# Antibody mutations against a TopBP1 BRCT domain

The surface this antibody covers is a patch of helices, loops and short stretches of strand, where many charged side chains surround a few hydrophobic ones. It belongs to a BRCT domain of Xenopus laevis DNA topoisomerase 2-binding protein 1-A (TopBP1). Every structure and outcome described here is computed, and none has been measured.

Target sequence: VYNMAMADVTISCTSLDKETREDVHHYVQIMGGCVYRDLNVSVTHLIAGEVGSKKYLVAASLEKPILLPSWVKELWEKSNQRIIRYSDV

Starting antibody Fv: VH: QVQLVQSGSEVKKPGASVKVSCKASGYTLGGYDISWVRQAPGQGLEWMGWIYSDGGMAKYGNNLQGRVTVTTDTSTATAYMEVRSLTSDDTAVYYCARRPLLYLLKRDEVWGQGTLVTVSS VL: DVVMTQSPLSLPVTLGQPASISCRSSQSLVDDDGDSWLNWFQQRPGQSPRRLIYKASNRDSGVPDRFSGSGSGTTFTLKISRVEAEDVGIYYCMQDLHSPRTFGQGTKVEIK

Antibody residues are marked HC (heavy chain) or LC (light chain), and unmarked residues belong to the target. Numbering runs sequentially along each chain and follows no antibody scheme.

At the start, the light chain lies over T14 to R21 and reaches E50 and K55. The heavy chain covers L68 to S70, along with E19, D23, E50 and V51. Each mutant is built from and compared with the template, meaning the best design so far.

## HC G31P and LC D33L

HC G31P with LC D33L is predicted to impair binding severely, and the template stays. HC G31 only grazes L68, whereas LC D33, in CDR-L1, hydrogen-bonds to T14 and forms a salt bridge with target K55. Leucine can do neither, and proline may strain CDR-H1. The mutant cannot be placed reliably, so either explanation is an inference.

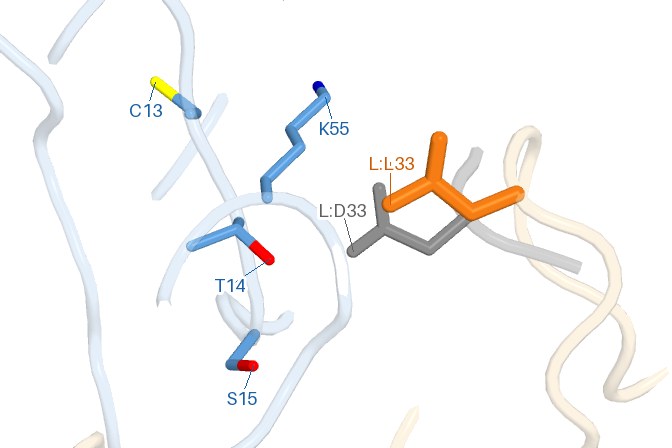
LC D33L, laid onto the template's pose near T14, S15 and target K55, with the old side chain gray, the new one orange and target residues blue. Only one of the repeated predictions is pictured each time, with dashes for its possible hydrogen bonds; the text goes by what most predictions agree on, which may be fewer bonds.

## HC M57W and HC L102P

The predicted effect of HC M57W and HC L102P is about neutral. In CDR-H2, tryptophan keeps methionine's packing against D23 and P69, adds V24, Y27 and K73, and hydrogen-bonds to D23. In CDR-H3, proline retains leucine's contacts with E50, V51 and L68 and adds G49. The wider contact brings no clear gain, and neither mutation is kept.

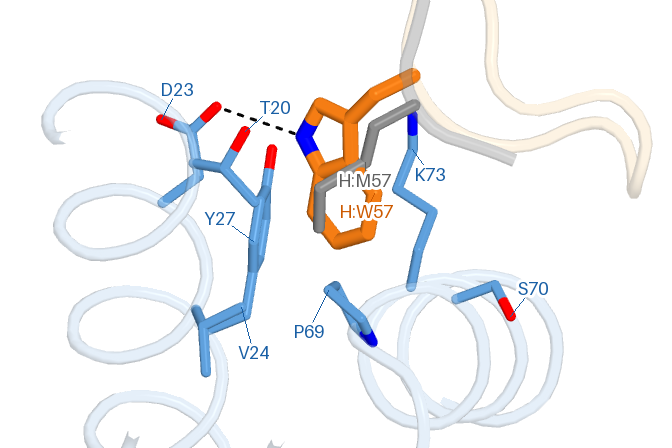
HC M57W beside D23, V24, Y27, P69 and K73.

## LC D32E and LC W37F

Together, LC D32E and LC W37F are predicted to impair binding, so both are dropped. In the template, LC D32 pairs with R21 and LC W37 lies across S15, L16 and D17. The mutant's position is uncertain. Both changes look conservative, but a longer acid may misalign the salt bridge, and a smaller ring may cover less of the loop.

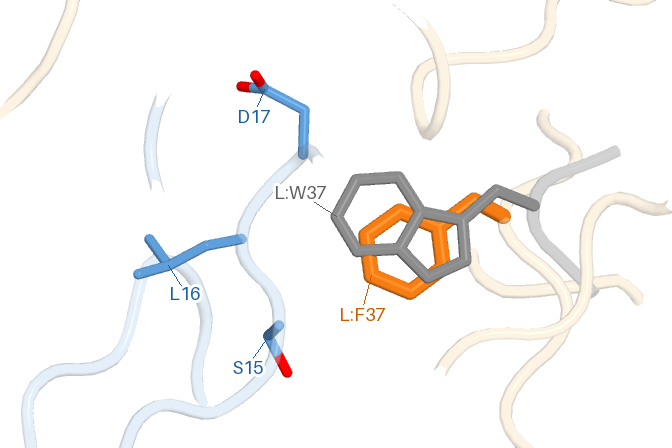
LC W37F beside S15, L16 and D17.

## HC G56F and LC L97Y

HC G56F with LC L97Y has a strongly positive predicted effect and becomes the template. Glycine hardly reaches S70, while phenylalanine rests against helix residues K73 and E74, whose side chains offer nonpolar stems beneath their charged tips. In CDR-L3, tyrosine preserves leucine's packing and backbone hydrogen bond with K18, and adds packing against D17 and a hydrogen bond to R21. Either ring, or both, could account for the gain.

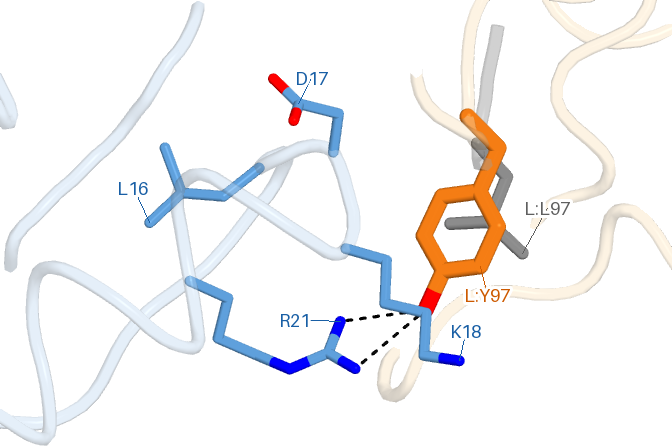
LC L97Y among L16, D17, K18 and R21.

## HC F56H and HC L102W

For HC F56H and HC L102W, the predicted effect is negative, and the template stands. Histidine keeps E74 and hydrogen-bonds to E77 but gives up packing against K73. Tryptophan touches L68 just as leucine does, while HC R107 loses its packing against V51. A smaller, more polar ring on the helix or extra bulk in CDR-H3 may be responsible.

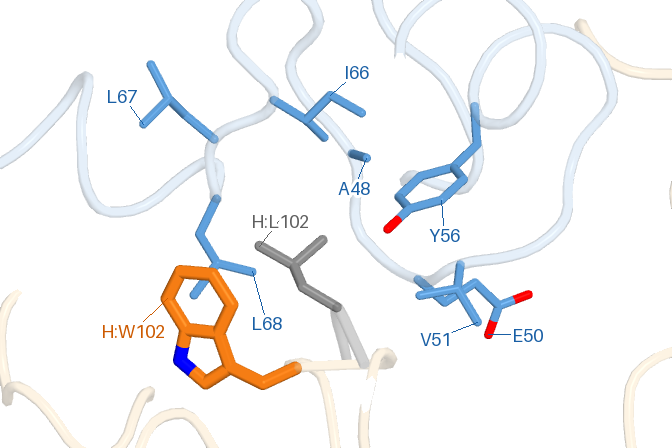
HC L102W near E50, V51 and L68.

## LC D32N and LC Y97T

A large negative effect is predicted for LC D32N with LC Y97T, and neither is retained. No dependable model of the complex emerges, but both original residues engage R21. Asparagine lacks the charge for the salt bridge, and threonine is probably too short to replace tyrosine's hydrogen bond.

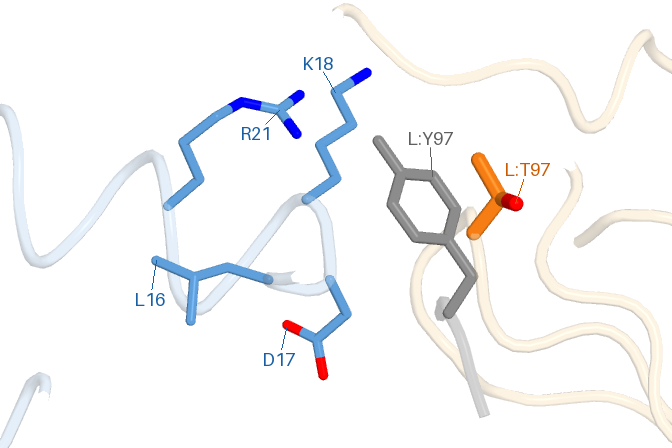
LC Y97T near D17, K18 and R21.

## HC F56G and HC R107G

HC F56G and HC R107G are predicted to impair binding and are discarded. Glycine at HC 56 makes a backbone hydrogen bond to K73, but the packing against K73 and E74 disappears. Removing the CDR-H3 arginine costs a salt bridge with E50, a hydrogen bond to the V51 backbone and packing against both. With two patches stripped, neither can take the blame alone.

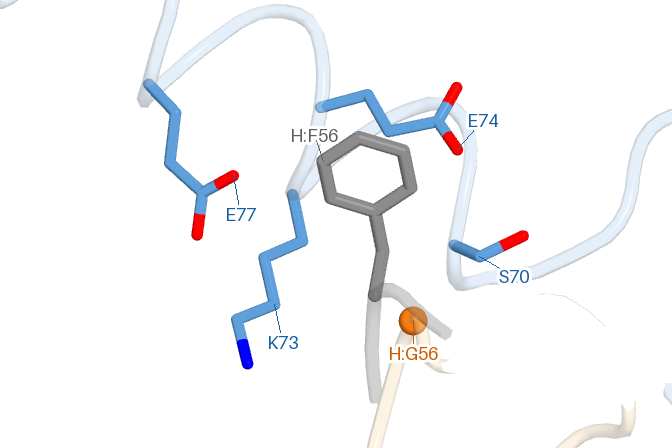
HC F56G beside S70, K73, E74 and E77.

## HC Y52I and LC S99Y

Combining HC Y52I and LC S99Y is predicted to impair binding greatly, leaving the template in place. HC Y52 covers L68, P69 and S70, whereas isoleucine makes no lasting contact, and nearby HC D54 loses its hydrogen bond to S70. Tyrosine at LC 99 trades serine's hydrogen bond to E19 for one to D17 and packs against both. Uncovering the hydrophobic patch seems the likelier cost.

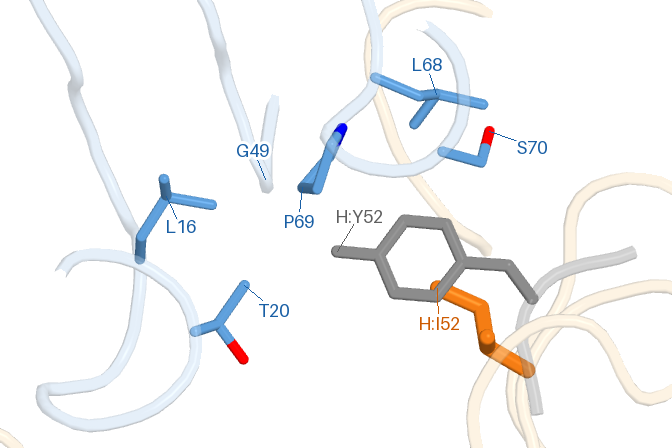
HC Y52I near L68, P69 and S70.

## LC D33E and LC R101Y

LC D33E and LC R101Y are predicted to improve binding, and this mutant becomes the template. Glutamate repeats aspartate's current contacts, packing against T14 and hydrogen-bonding to it and to the S15 backbone. In CDR-L3, an arginine with no stable partner gives way to a tyrosine that packs against and hydrogen-bonds to D17. HC L102 also gains A48. Tyrosine makes the more visible change, but its contribution is not isolated.

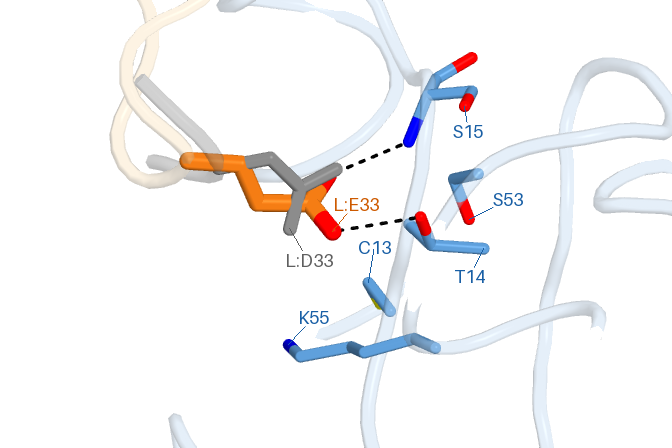
LC D33E beside T14, S15 and target K55.

## HC L101V and LC D32Y

The predicted effect of HC L101V with LC D32Y is negative, so the template is unchanged. The shorter valine loses L68 and only brushes G49 and E50. Tyrosine still packs against R21 and makes a backbone hydrogen bond to R37, but cannot form the salt bridge. HC Y52 also loses L68 and LC Y97 its bond to R21, suggesting that both patches loosen.

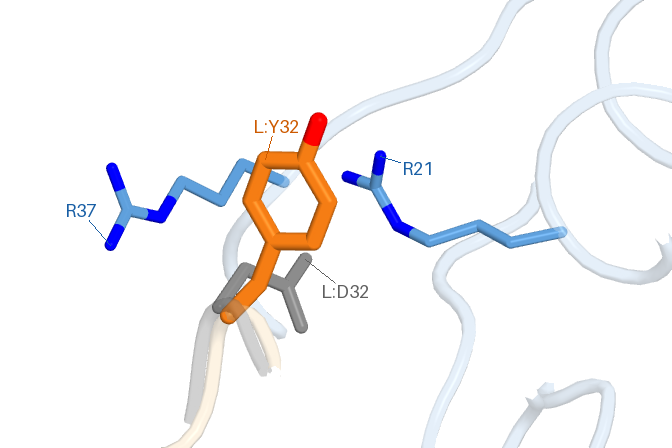
LC D32Y beside R21 and R37.

## HC F56G and LC E33D

Reverting through HC F56G and LC E33D has a strongly negative predicted effect, and the template stays. Glycine forfeits phenylalanine's packing, which now spans K73, E74 and E77. Aspartate keeps both hydrogen bonds and gains a salt bridge with target K55, but no longer packs against T14. That bridge appears unable to offset the lost packing.

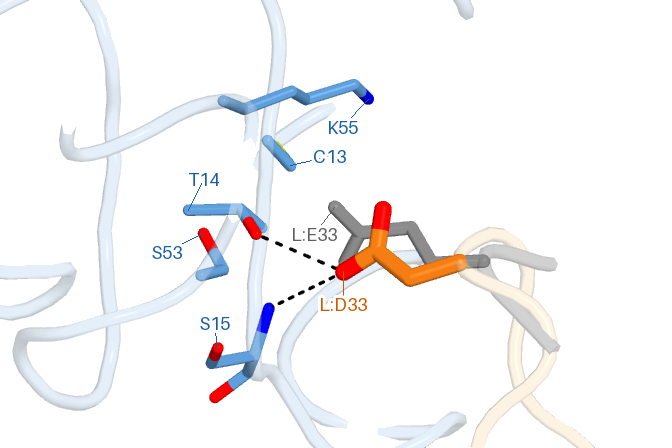
LC E33D near T14, S15 and target K55.

## HC F56I and LC D96S

With HC F56I and LC D96S, predicted binding is essentially unchanged, and neither is adopted. Isoleucine packs against S70, K73 and E74 and makes a backbone hydrogen bond to K73, though it misses E77. LC 96 scarcely touches D17 as either residue. A branched hydrophobic side chain may therefore substitute for the ring at HC 56.

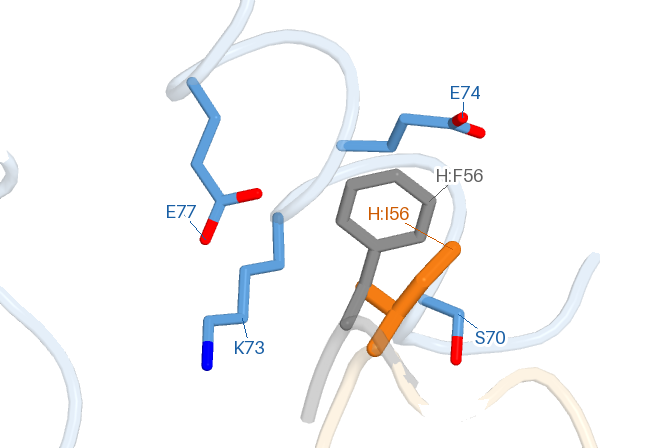
HC F56I beside S70, K73, E74 and E77.

## HC L102Y and LC E33D

HC L102Y paired with LC E33D is predicted to impair binding and is set aside. Leucine nestles among A48, E50, I66, L67 and L68, while tyrosine merely skims V51. Aspartate here keeps all of glutamate's contacts. This points toward a poor fit for a large ring at HC 102, consistent with the earlier tryptophan mutant.

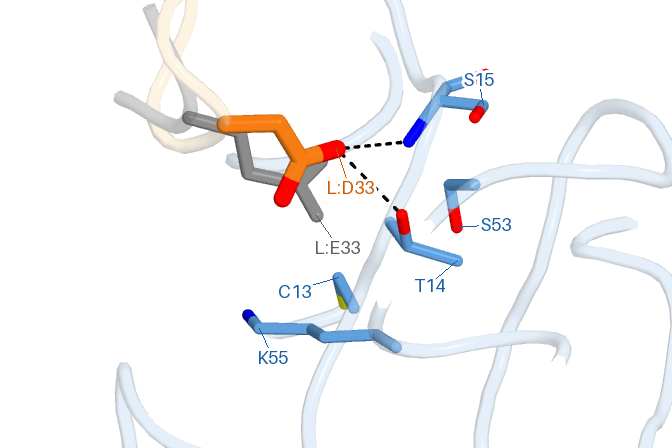
LC E33D beside T14, S15 and target K55.

## HC F56I and LC H98D

HC F56I and LC H98D have a negative predicted effect and are not carried forward. Isoleucine now packs only against S70 and E74. Aspartate forms a salt bridge with K18, which histidine hardly touches. Since HC F56I is tolerated alongside LC D96S, suspicion falls on LC H98D despite its new bridge, perhaps because D17 and E19 make the neighborhood acidic.

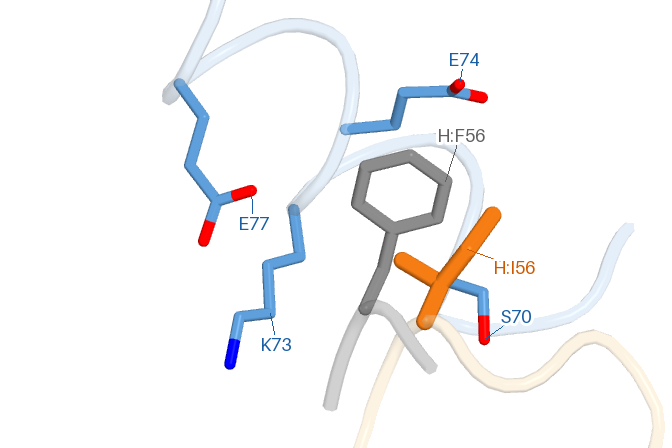
HC F56I near S70, K73, E74 and E77.

## HC D33M and HC L105Y

The predicted effect of HC D33M and HC L105Y is positive, making this mutant the template. Neither position, in CDR-H1 and CDR-H3 respectively, holds a stable target contact before or after. Elsewhere, LC D32 gains a backbone hydrogen bond to R37. The contacts do not readily explain the improvement, which could be an indirect effect on loop shape.

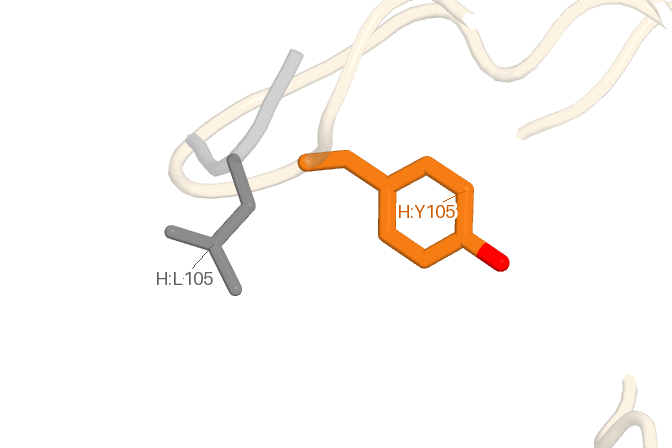
HC L105Y, with no target residue close enough to draw.

## LC D32N and LC Y97H

LC D32N with LC Y97H is predicted to impair binding sharply, and the template stands. The mutant again has no trustworthy placement. Asparagine removes the charge facing R21, and histidine, though aromatic, has less reach than tyrosine. The shared LC D32N could underlie both this result and the one with threonine.

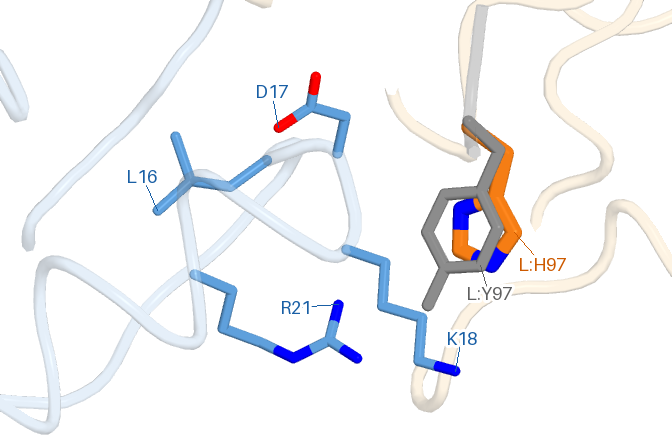
LC Y97H, laid onto the template's pose near D17, K18 and R21.

## The resulting design

The best design carries HC D33M, HC G56F, HC L105Y, LC D33E, LC L97Y and LC R101Y. It is predicted to bind far better than the starting antibody, with a confidently modelled interface.

Final sequence: VH: QVQLVQSGSEVKKPGASVKVSCKASGYTLGGYMISWVRQAPGQGLEWMGWIYSDGFMAKYGNNLQGRVTVTTDTSTATAYMEVRSLTSDDTAVYYCARRPLLYLYKRDEVWGQGTLVTVSS VL: DVVMTQSPLSLPVTLGQPASISCRSSQSLVDDEGDSWLNWFQQRPGQSPRRLIYKASNRDSGVPDRFSGSGSGTTFTLKISRVEAEDVGIYYCMQDYHSPYTFGQGTKVEIK

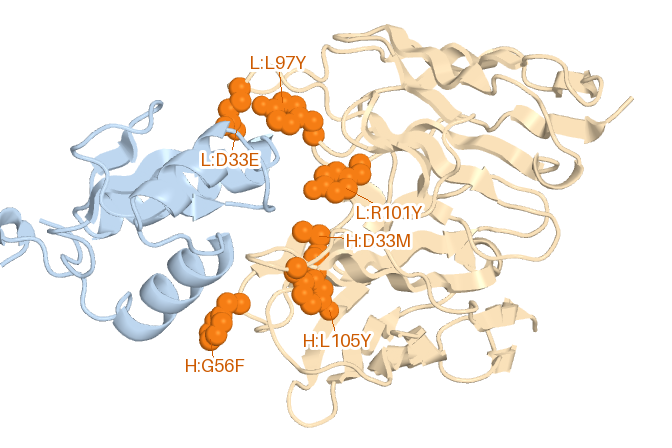
The final complex, with the target pale blue, the antibody pale orange and side chains that differ from the start as orange spheres.

## What this target wants

Because the mutations come in pairs, preferences at single positions remain inferences. On the heavy chain, the predictions favor hydrophobic coverage: HC Y52 over L68 to S70, leucines at HC 101 and HC 102 against L68, and phenylalanine, or possibly isoleucine, at HC 56 along K73 and E74. HC D54 and HC K59 add polar contacts with S70, E19 and D23. HC M33 and HC Y105 are favored as a pair without evident target contact.

On the light chain, they favor aspartate at LC 32 facing R21 and an acid, preferably glutamate, at LC 33 beside T14 and S15. LC W37, LC Y97 and LC Y101 supply rings around D17, with the tyrosines also hydrogen-bonding to R21 and D17.

The predictions argue against replacing LC D32, shrinking LC Y97, exchanging HC Y52 for isoleucine, leaving glycine at HC 56 or putting a large ring at HC 102. They also caution against valuing a mutation for a new salt bridge or hydrogen bond alone, especially when packing is lost elsewhere.